# Side-chain swaps in a minibinder for DNA polymerase III subunit tau

The target was DNA polymerase III subunit tau from Desulfovibrionaceae, possibly a single domain of it.

Target sequence: MTMHDDPLAALVGHEHAVKRLDAIAHDPPQSIVIEGGDADSRVALSLYWAMRLNCASGKHVCGECPACKQIGDLAYNDLLFFDGREGLIKVDMVRDQRGTWGQPPNGDGYRVTVFAEAQMFMTEAANALLKSLEEPRPGNVFVLSAPQRERLLDTLVSRSWVVTLAWPDVRSNPPEINEWTTALVNFWSSGRGWFEKTSAKGAVDKHLALQVVLGMQRELCEAMSGACSTPLSTTLANTHDLKSLRRIGLVLDQAQDALNTQVPVNPAMVLDWVATRMS

Starting binder sequence: MALIIEMMMSKVNLIERIFEDGKKNGDMKEIDFLVRMFENLKEQVKEMMKQDVSEEEKKLLKRMKERLKEIAKEIDEFLEKHKDKFDDDDDDN

Predicted structure:
């Protein structure tokens, strides 16, 4: 059932970003960077872009034509999808595609190459992609997604049109998580009240730690946008400049990476690292 | 793998700082708190040594293990002095 397995379901709430992509679809940039949101939303926007460039309608994403259906299934001949959610993006993956990028698309639209979670590039792979972007054949376009553009090589970002996904309303944070995020921000100002929470026996498991990181990312996005719809996002905006807020974002992203590793990691250790990186 | 080791090194430094601050103040009210942080880090070192880590990473883990042994000795010495002071005060009553 396509409604329950909608490949674009994670785009609910991201209509502004969709409109931004629609505005440039008639003359697409060679490369776009999708930042912000969550990984599922970044993938969904990447697939939307591939559909928008290849849909039989030519003017919108219909969802019904063979191209739209095949892109949603990751089975379209002119879609190359490299999923950093699955592991490192290695140099051979990029080098093996150089011949393909030297050819026109198989169809009448665009060949869209997606590097989902491109912060997972090995350094050699990222540099190999830079070489391939110097002289691309017409009809080949690229999508790079990452939590923050700072996780990508500056030279890749500078060659790309950047679109930023907003986080959902911070009022969706569970009340328990708001207690933790408040304690964290209070610790950054007072130096007190954090380690007693994280060191309590059984207080922090992996799920809680991930929820705290996500909750902080939502508050940070509010603060950076100026919306400041919560006391916590207001506090963040009033006590940090944009450079500091972006640094907090990088620390939170690193914490998320550590929590998602297959190596067992103590989640309280990760949260304590976040707390001390900003104080 | 390198990120986790960085976090572990940061945790060692945190434990040392909390202990040094406690020594200066002469007050270790949160010793269970510090001991729990210490024990959790020891377990993390053991877990990392089970992983397929580089020789350089093994060297870092071994150095971290030695630093933890030194910190444990200092904590034990401080607790012995602190307990003696409290025991002496109680005996005087």
């Amino acid at each position: 059932m396509t409604m329950h397995d909608d490949p674009l379901a994670a785009l609910v709430g991201h209509e502004h970003a969709v409109k931004r992509l629609d505005a440039i679809a008639h003359d697409p940039p060679q490369s776009i960077v999708i930042e912000g949101g969550d990984a599922d939303s970044r993938v969904a926007l990447s697939l939307y872009w591939a559909m928008r460039l290849n849909c039989a309608s030519g003017k919108h994403v219909c969802g019904e034509c063979p191209a739209c259906k095949q892109i949603g299934d990751l089975a379209y001949n002119d879609l190359l999808f490299f999923d950093g959610r699955e592991g490192l993006i290695k140099v051979d993956m990029v080098r093996d595609q150089r011949g393909t990028w030297g050819q026109p698309p198989n169809g009448d639209g665009y060949r869209v190459t997606v590097f989902a979670e491109a912060q997972m590039f090995m350094t050699e792979a990222a540099n190999a992609l830079l070489k391939s972007l110097e002289e691309p054949r017409p009809g080949n376009v690229f999508v790079l997604s990452a939590p923050q553009r700072e996780r990508l090589l500056d030279t890749l970002v500078s060659r790309s049109w950047v679109v930023t996904l907003a986080w959902p309303d911070v009022r969706s944070n569970p009340p328990e998580i708001n207690e933790w995020t408040t304690a964290l921000v209070n610790f950054w100002s007072s130096g007190r009240g954090w380690f007693e929470k994280t060191s309590a026996k059984g207080a922090v498991d992996k799920h809680l730690a991930l929820q705290v990181v996500l909750g902080m990312q939502r508050e940070l996005c509010e603060a950076m946008s100026g919306a400041c719809s919560t006391p916590l996002s207001t506090t963040l905006a009033n006590t940090h400049d944009l450079k500091s807020l972006r640094r907090i974002g990088l620390v939170l992203d690193q914490a998320q990476d550590a929590l998602n590793t297959q190596v067992p990691v103590n989640p309280a250790m990760v949260l304590d690292w976040v707390a001390t990186r900003m104080s | 793998m390198a990120l986790i080791i960085e976090m572990m090194m940061s945790k060692v430094n945190l434990i040392e700082r909390i202990f040094e601050d406690g020594k200066k103040n002469g007050d270790m009210k949160e010793i269970d708190f510090l001991v729990r942080m210490f024990e959790n880090l020891k377990e993390q070192v053991k877990e990392m040594m089970k992983q397929d880590v580089s020789e350089e990473e093994k060297k870092l883990l071994k150095r971290m293990k030695e630093r933890l042994k030194e910190i444990a000795k200092e904590i034990d010495e401080f607790l012995e002095k602190h307990k003696d002071k409290f025991d002496d005060d109680d005996d005087d009553n």

All structures and binding outcomes here are computational predictions, and none was measured.

## Around the target's Phe195 and Val263

Step 1 combined S10V and I18L in the binder's first helix, and the calculation strongly disfavored the pair. Ser10 had only grazed the target's Trp273 and Thr276, and Ile18 had lain just within reach of its Phe195. The variant could not be placed reliably on the target, so there were no new contacts to inspect. Valine is β-branched and a modest helix former, which may have mattered, but neither swap could be blamed separately. The starting design remained the current lead.

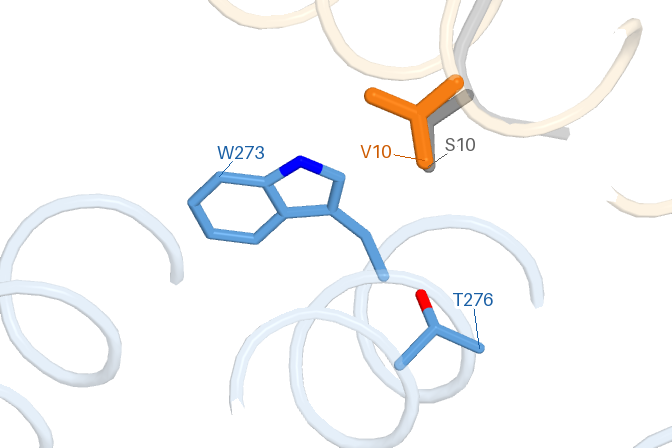
S10V near the target's Trp273 and Thr276, with the variant overlaid on the earlier pose, the old side chain gray, the new one orange and target residues blue. Only one of the repeated predictions is pictured each time, with dashes for its possible hydrogen bonds; the discussion ignores those that don't recur across predictions.

Step 2, I18F with Q51S, was inferior by the score. The larger Phe18 reached the target's Phe195, but the binder's Phe33 lost contact with both that ring and Ser199, as though the two binder phenylalanines were competing for space. In the loop after helix 2, Gln51 had rested against the target's Val263, which the short serine scarcely reached. The binder's Ile4 also left Val263. Although its Arg36 gained a hydrogen bond to the target's Ser199, the net result was worse, and both swaps were dropped.

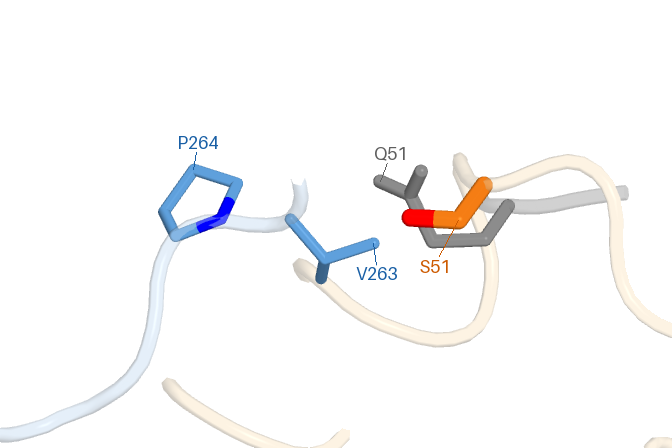
Q51S beside the target's Val263 and Pro264.

In step 3, the single swap F33Y was predicted to be advantageous. Phe33, on the binder's second helix, had lain against the target's Phe195, Glu196 and Ser199, and tyrosine kept the first two contacts. A ring with a polar tip plausibly suited a surface where an aromatic residue adjoins a carboxylate. No new hydrogen bond appeared, however, so the contacts alone did not explain the gain. The Tyr33 design became the current lead.

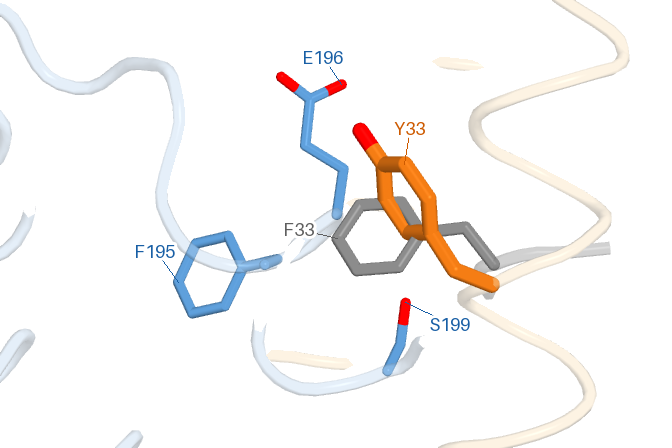
F33Y with the target's Phe195, Glu196 and Ser199.

Step 4 tried Q51L, which the calculation disfavored. Leucine sat against the target's Val263 just as glutamine had, a seemingly natural hydrophobic pairing. Elsewhere, though, the binder's Glu6 lost its salt bridge to the target's Arg277, and its Glu47 came away from Pro264. The swap may have shifted how the binder sat without adding a useful contact. Gln51 stayed.

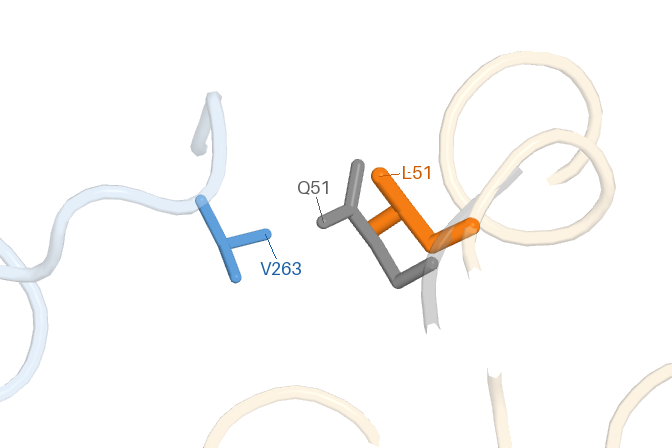
Q51L next to the target's Val263.

## The binder's first two helices

Step 5 paired L3I with L41K and was predicted to be severely damaging. Leu3, near the start of helix 1, had packed against the target's Gln254 and Ala258, while Leu41 in helix 2 had only brushed its Met269. No trustworthy pose emerged for the variant. Isoleucine moves the branch closer to the backbone, and lysine puts a charge where a leucine may have helped hold the helices together. Either could have been responsible, and neither was kept.

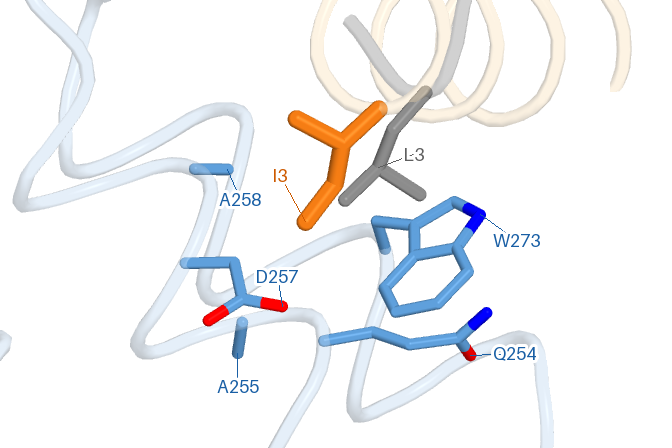
L3I, overlaid on the earlier pose, near the target's Gln254, Asp257, Ala258 and Trp273.

The swaps in step 6, Y33E and N40V, were together inferior by the score. Glu33 made a hydrogen bond to the backbone of the target's Glu196, but it gave up the contact with Phe195 and brought two negative charges close together. Val40 packed against the target's Asn266, which Asn40 had hardly reached, and the binder's Ile4 lost the target's Thr261. Trading an aromatic contact for charge repulsion was the likeliest cost, although the valine's share was unknown. The current lead stood.

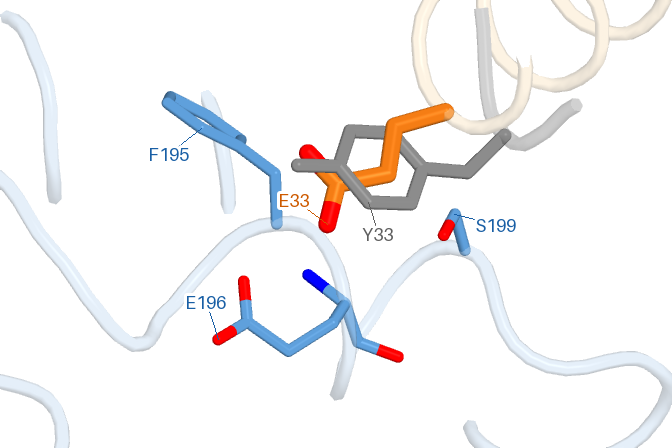
Y33E facing the target's Phe195, Glu196 and Ser199.

Step 7 introduced S10D alone, and it was predicted to be tolerated, with no clear gain or loss. Where serine had made only glancing contacts, aspartate packed against the target's Trp273, hydrogen-bonded to it and formed a salt bridge with Arg277. A carboxylate suits an indole NH and a nearby arginine, but the cost of shedding its water may have offset those interactions. The swap was not adopted at this step.

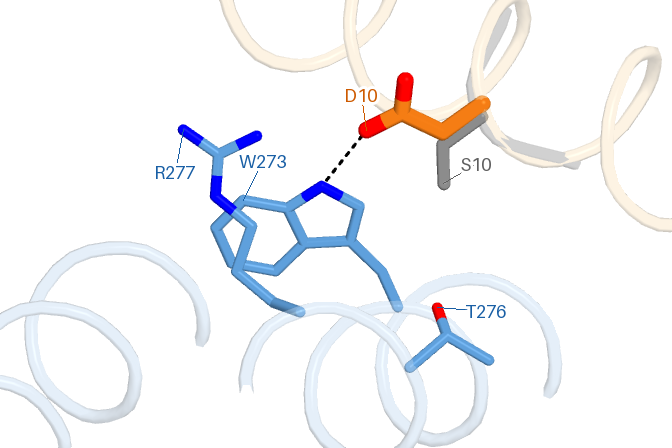
S10D among the target's Trp273, Thr276 and Arg277.

In step 8, L3Y was heavily disfavored by the calculation. Leucine had contacted both Gln254 and Ala258 on the target, whereas tyrosine retained only Gln254. The long, flat ring probably could not settle into the space beside the alanine, and it was rejected.

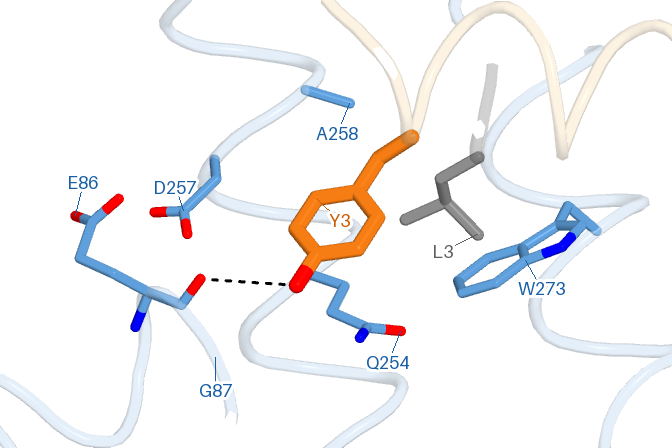
L3Y with the target's Gln254, Asp257, Ala258 and Trp273, along with Glu86 and Gly87.

Step 9 made the same position smaller with L3V, and the result was inferior by the score. Valine lost the target's Ala258 and only skimmed Gln254, while the neighboring binder residue Ile4 lost Thr261. Taken with the tyrosine and the less interpretable isoleucine variant, this suggested that the site needed leucine's particular reach and shape. Leu3 was retained.

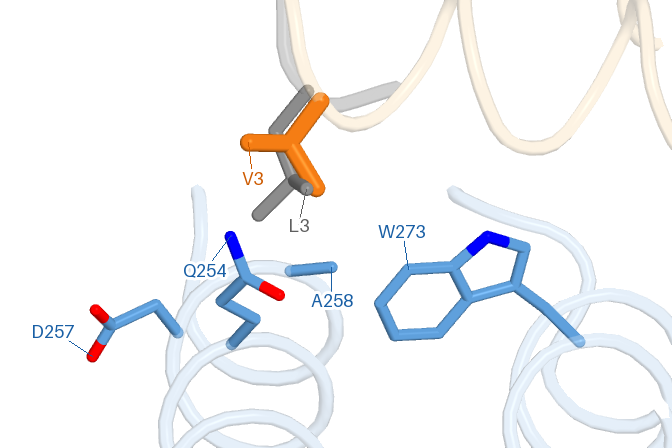
L3V near the target's Gln254, Asp257, Ala258 and Trp273.

## The target helix carrying Asp272 and Trp273

Step 10 combined S10D with K11Y, and the calculation favored the pair. Lys11 had formed a salt bridge with the target's Asp272. Tyrosine replaced it with a hydrogen bond to the same residue and packed against both Asp272 and Met269, giving a polar partner to the acid and a ring to the methionine. Asp10 again packed and hydrogen-bonded with the target's Trp273, and the binder's Asn40 gained a hydrogen bond to Asn266. Since S10D alone had been neutral, the tyrosine probably drove the gain, though it might have needed the aspartate beside it. Both swaps joined Tyr33 in the current lead.

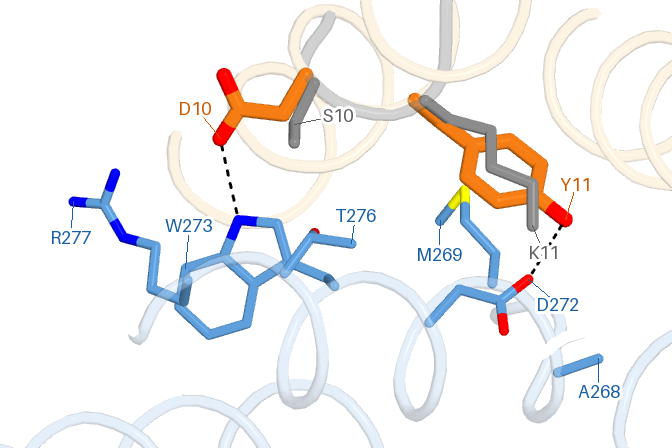
K11Y and S10D against the target's Met269, Asp272, Trp273, Thr276 and Arg277.

With D10E and Q51W, step 11 came out about level by the score. Glu10 preserved aspartate's interactions with the target's Trp273 and added a salt bridge to Arg277. Trp51 spread over the target's Gln262, Val263 and Pro264, where glutamine had met only Val263. The extra contacts brought no net advantage, and opposing effects of the two swaps could not be excluded. The current lead was unchanged.

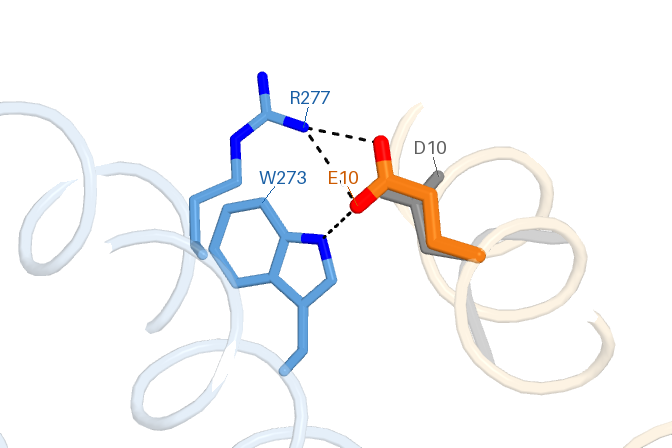
D10E with the target's Trp273 and Arg277, the earlier binder overlaid on the new pose.

## Along the target's Val263 to Met269 stretch

Step 12, N40Q with Q44L, was predicted to be damaging. The binder's Gln44 had hydrogen-bonded to the backbone of the target's Pro264 and Asn266 while packing against Val265 and Met269. Leucine kept the packing but had no polar group for those bonds. Gln40 likewise stayed against Asn266 without the hydrogen bond that Asn40 had made. Nonpolar contacts also shuffled: the binder's Ile4 moved from Val263 to Ala258, its Met48 met Val263, and its Met8 left Met269. The lost hydrogen bonds were the most plausible cause, and both swaps were discarded.

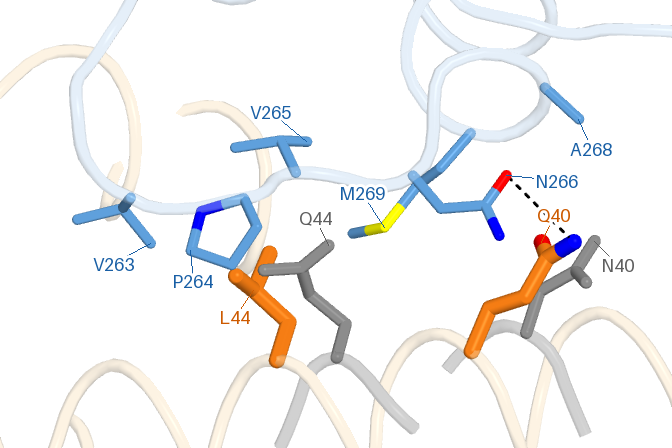
Q44L and N40Q along the target's Pro264, Val265, Asn266 and Met269.

Step 13 brought in E47V and A72G, giving a design that was superior by the score. Val47 packed against the target's Pro264, as Glu47 had, but without holding a charge near the nonpolar ring. Position 72, in the binder's third helix, made no lasting target contact as either alanine or glycine. The binder's Asn40 lost its hydrogen bond to Asn266, so that bond was evidently dispensable. The contacts did not reveal which swap helped, and both were carried into the current lead.

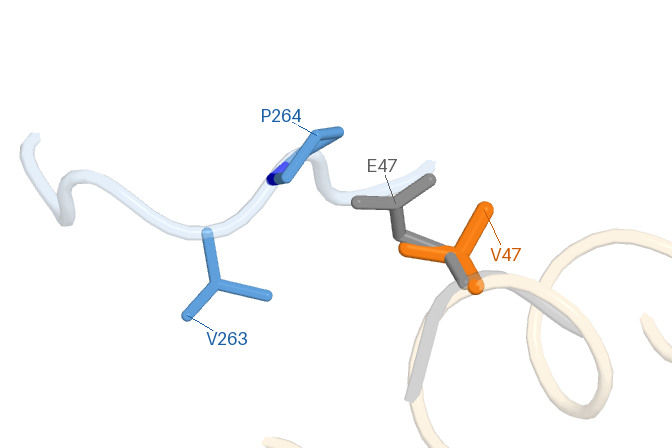
E47V beside the target's Val263 and Pro264.

The calculation disfavored step 14, which combined Y11Q and Q51L. Gln11 turned to the target's Trp273 and hydrogen-bonded to Thr276, abandoning tyrosine's contacts with Met269 and Asp272. Leu51 again simply rested on the target's Val263. Losing the ring may well have hurt, but Q51L had already been unfavorable by itself, so the cost could not be assigned to position 11. Neither swap was kept.

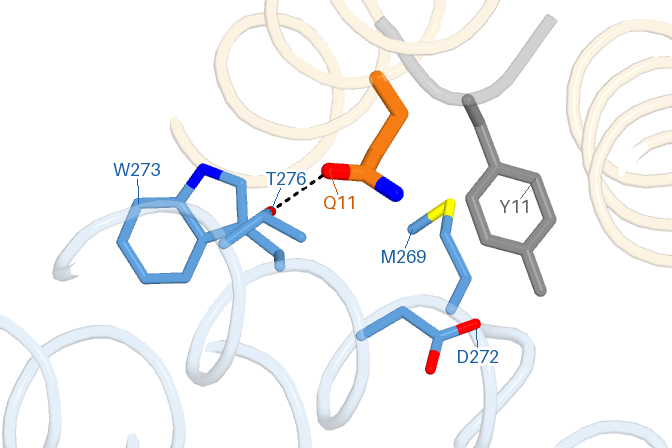
Y11Q amid the target's Met269, Asp272, Trp273 and Thr276.

In step 15, V47Q was predicted to be tolerated, leaving the design about where it was. Glutamine made only slight contact with the target's Pro264, and the binder's Asn40 drifted off Asn266. Valine's packing therefore seemed to contribute little, and the gain in step 13 may have come from removing the charge or from Gly72. Val47 stayed.

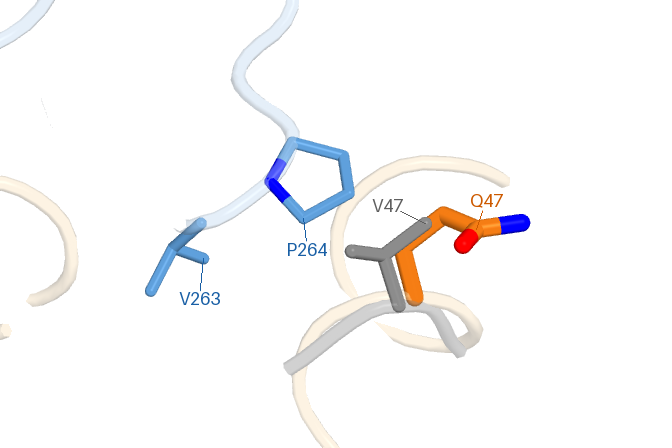
V47Q near the target's Val263 and Pro264.

## What the target wants from a binder

The best design was the one from step 13, carrying S10D, K11Y, F33Y, E47V and A72G. It was far superior to the starting design by the score, and its interface was modelled with confidence.

Final binder sequence: MALIIEMMMDYVNLIERIFEDGKKNGDMKEIDYLVRMFENLKEQVKVMMKQDVSEEEKKLLKRMKERLKEIGKEIDEFLEKHKDKFDDDDDDN

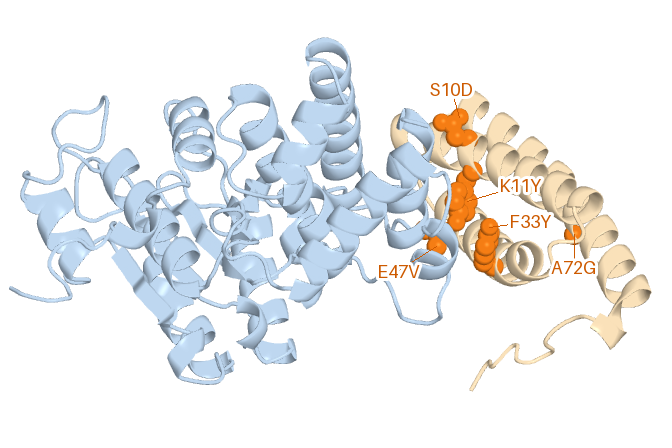
The final complex, with the target pale blue, the binder pale orange and the side chains that differ from the start as orange spheres.

On binder helix 1, the predictions favored leucine at position 3, against the target's Gln254 and Ala258. They also favored Tyr11, spanning the target's Met269 and Asp272, paired with Asp10, which met Trp273 and Arg277 in the final model. The binder's Ile4, Met7, Met8 and Leu14 supplied nonpolar packing on target residues including Val265, Trp273, Met269 and Phe195, although they were never varied.

On helix 2, the predictions favored an aromatic residue, preferably tyrosine, at position 33 against the target's Phe195 and Glu196. They also supported keeping Gln44, whose amide bonded to the target's loop backbone. Either uncharged residue tried at position 47 served, and nothing tested at position 51 improved on glutamine.

The clearest swaps to avoid were tyrosine or valine at position 3 and leucine at position 51. An acid facing the target's Glu196 and a nonpolar residue at position 44 also looked unfavorable, though each was tested only alongside another swap. Across the run, added contacts did not reliably improve predicted binding, and side-chain shape and polarity appeared to matter more.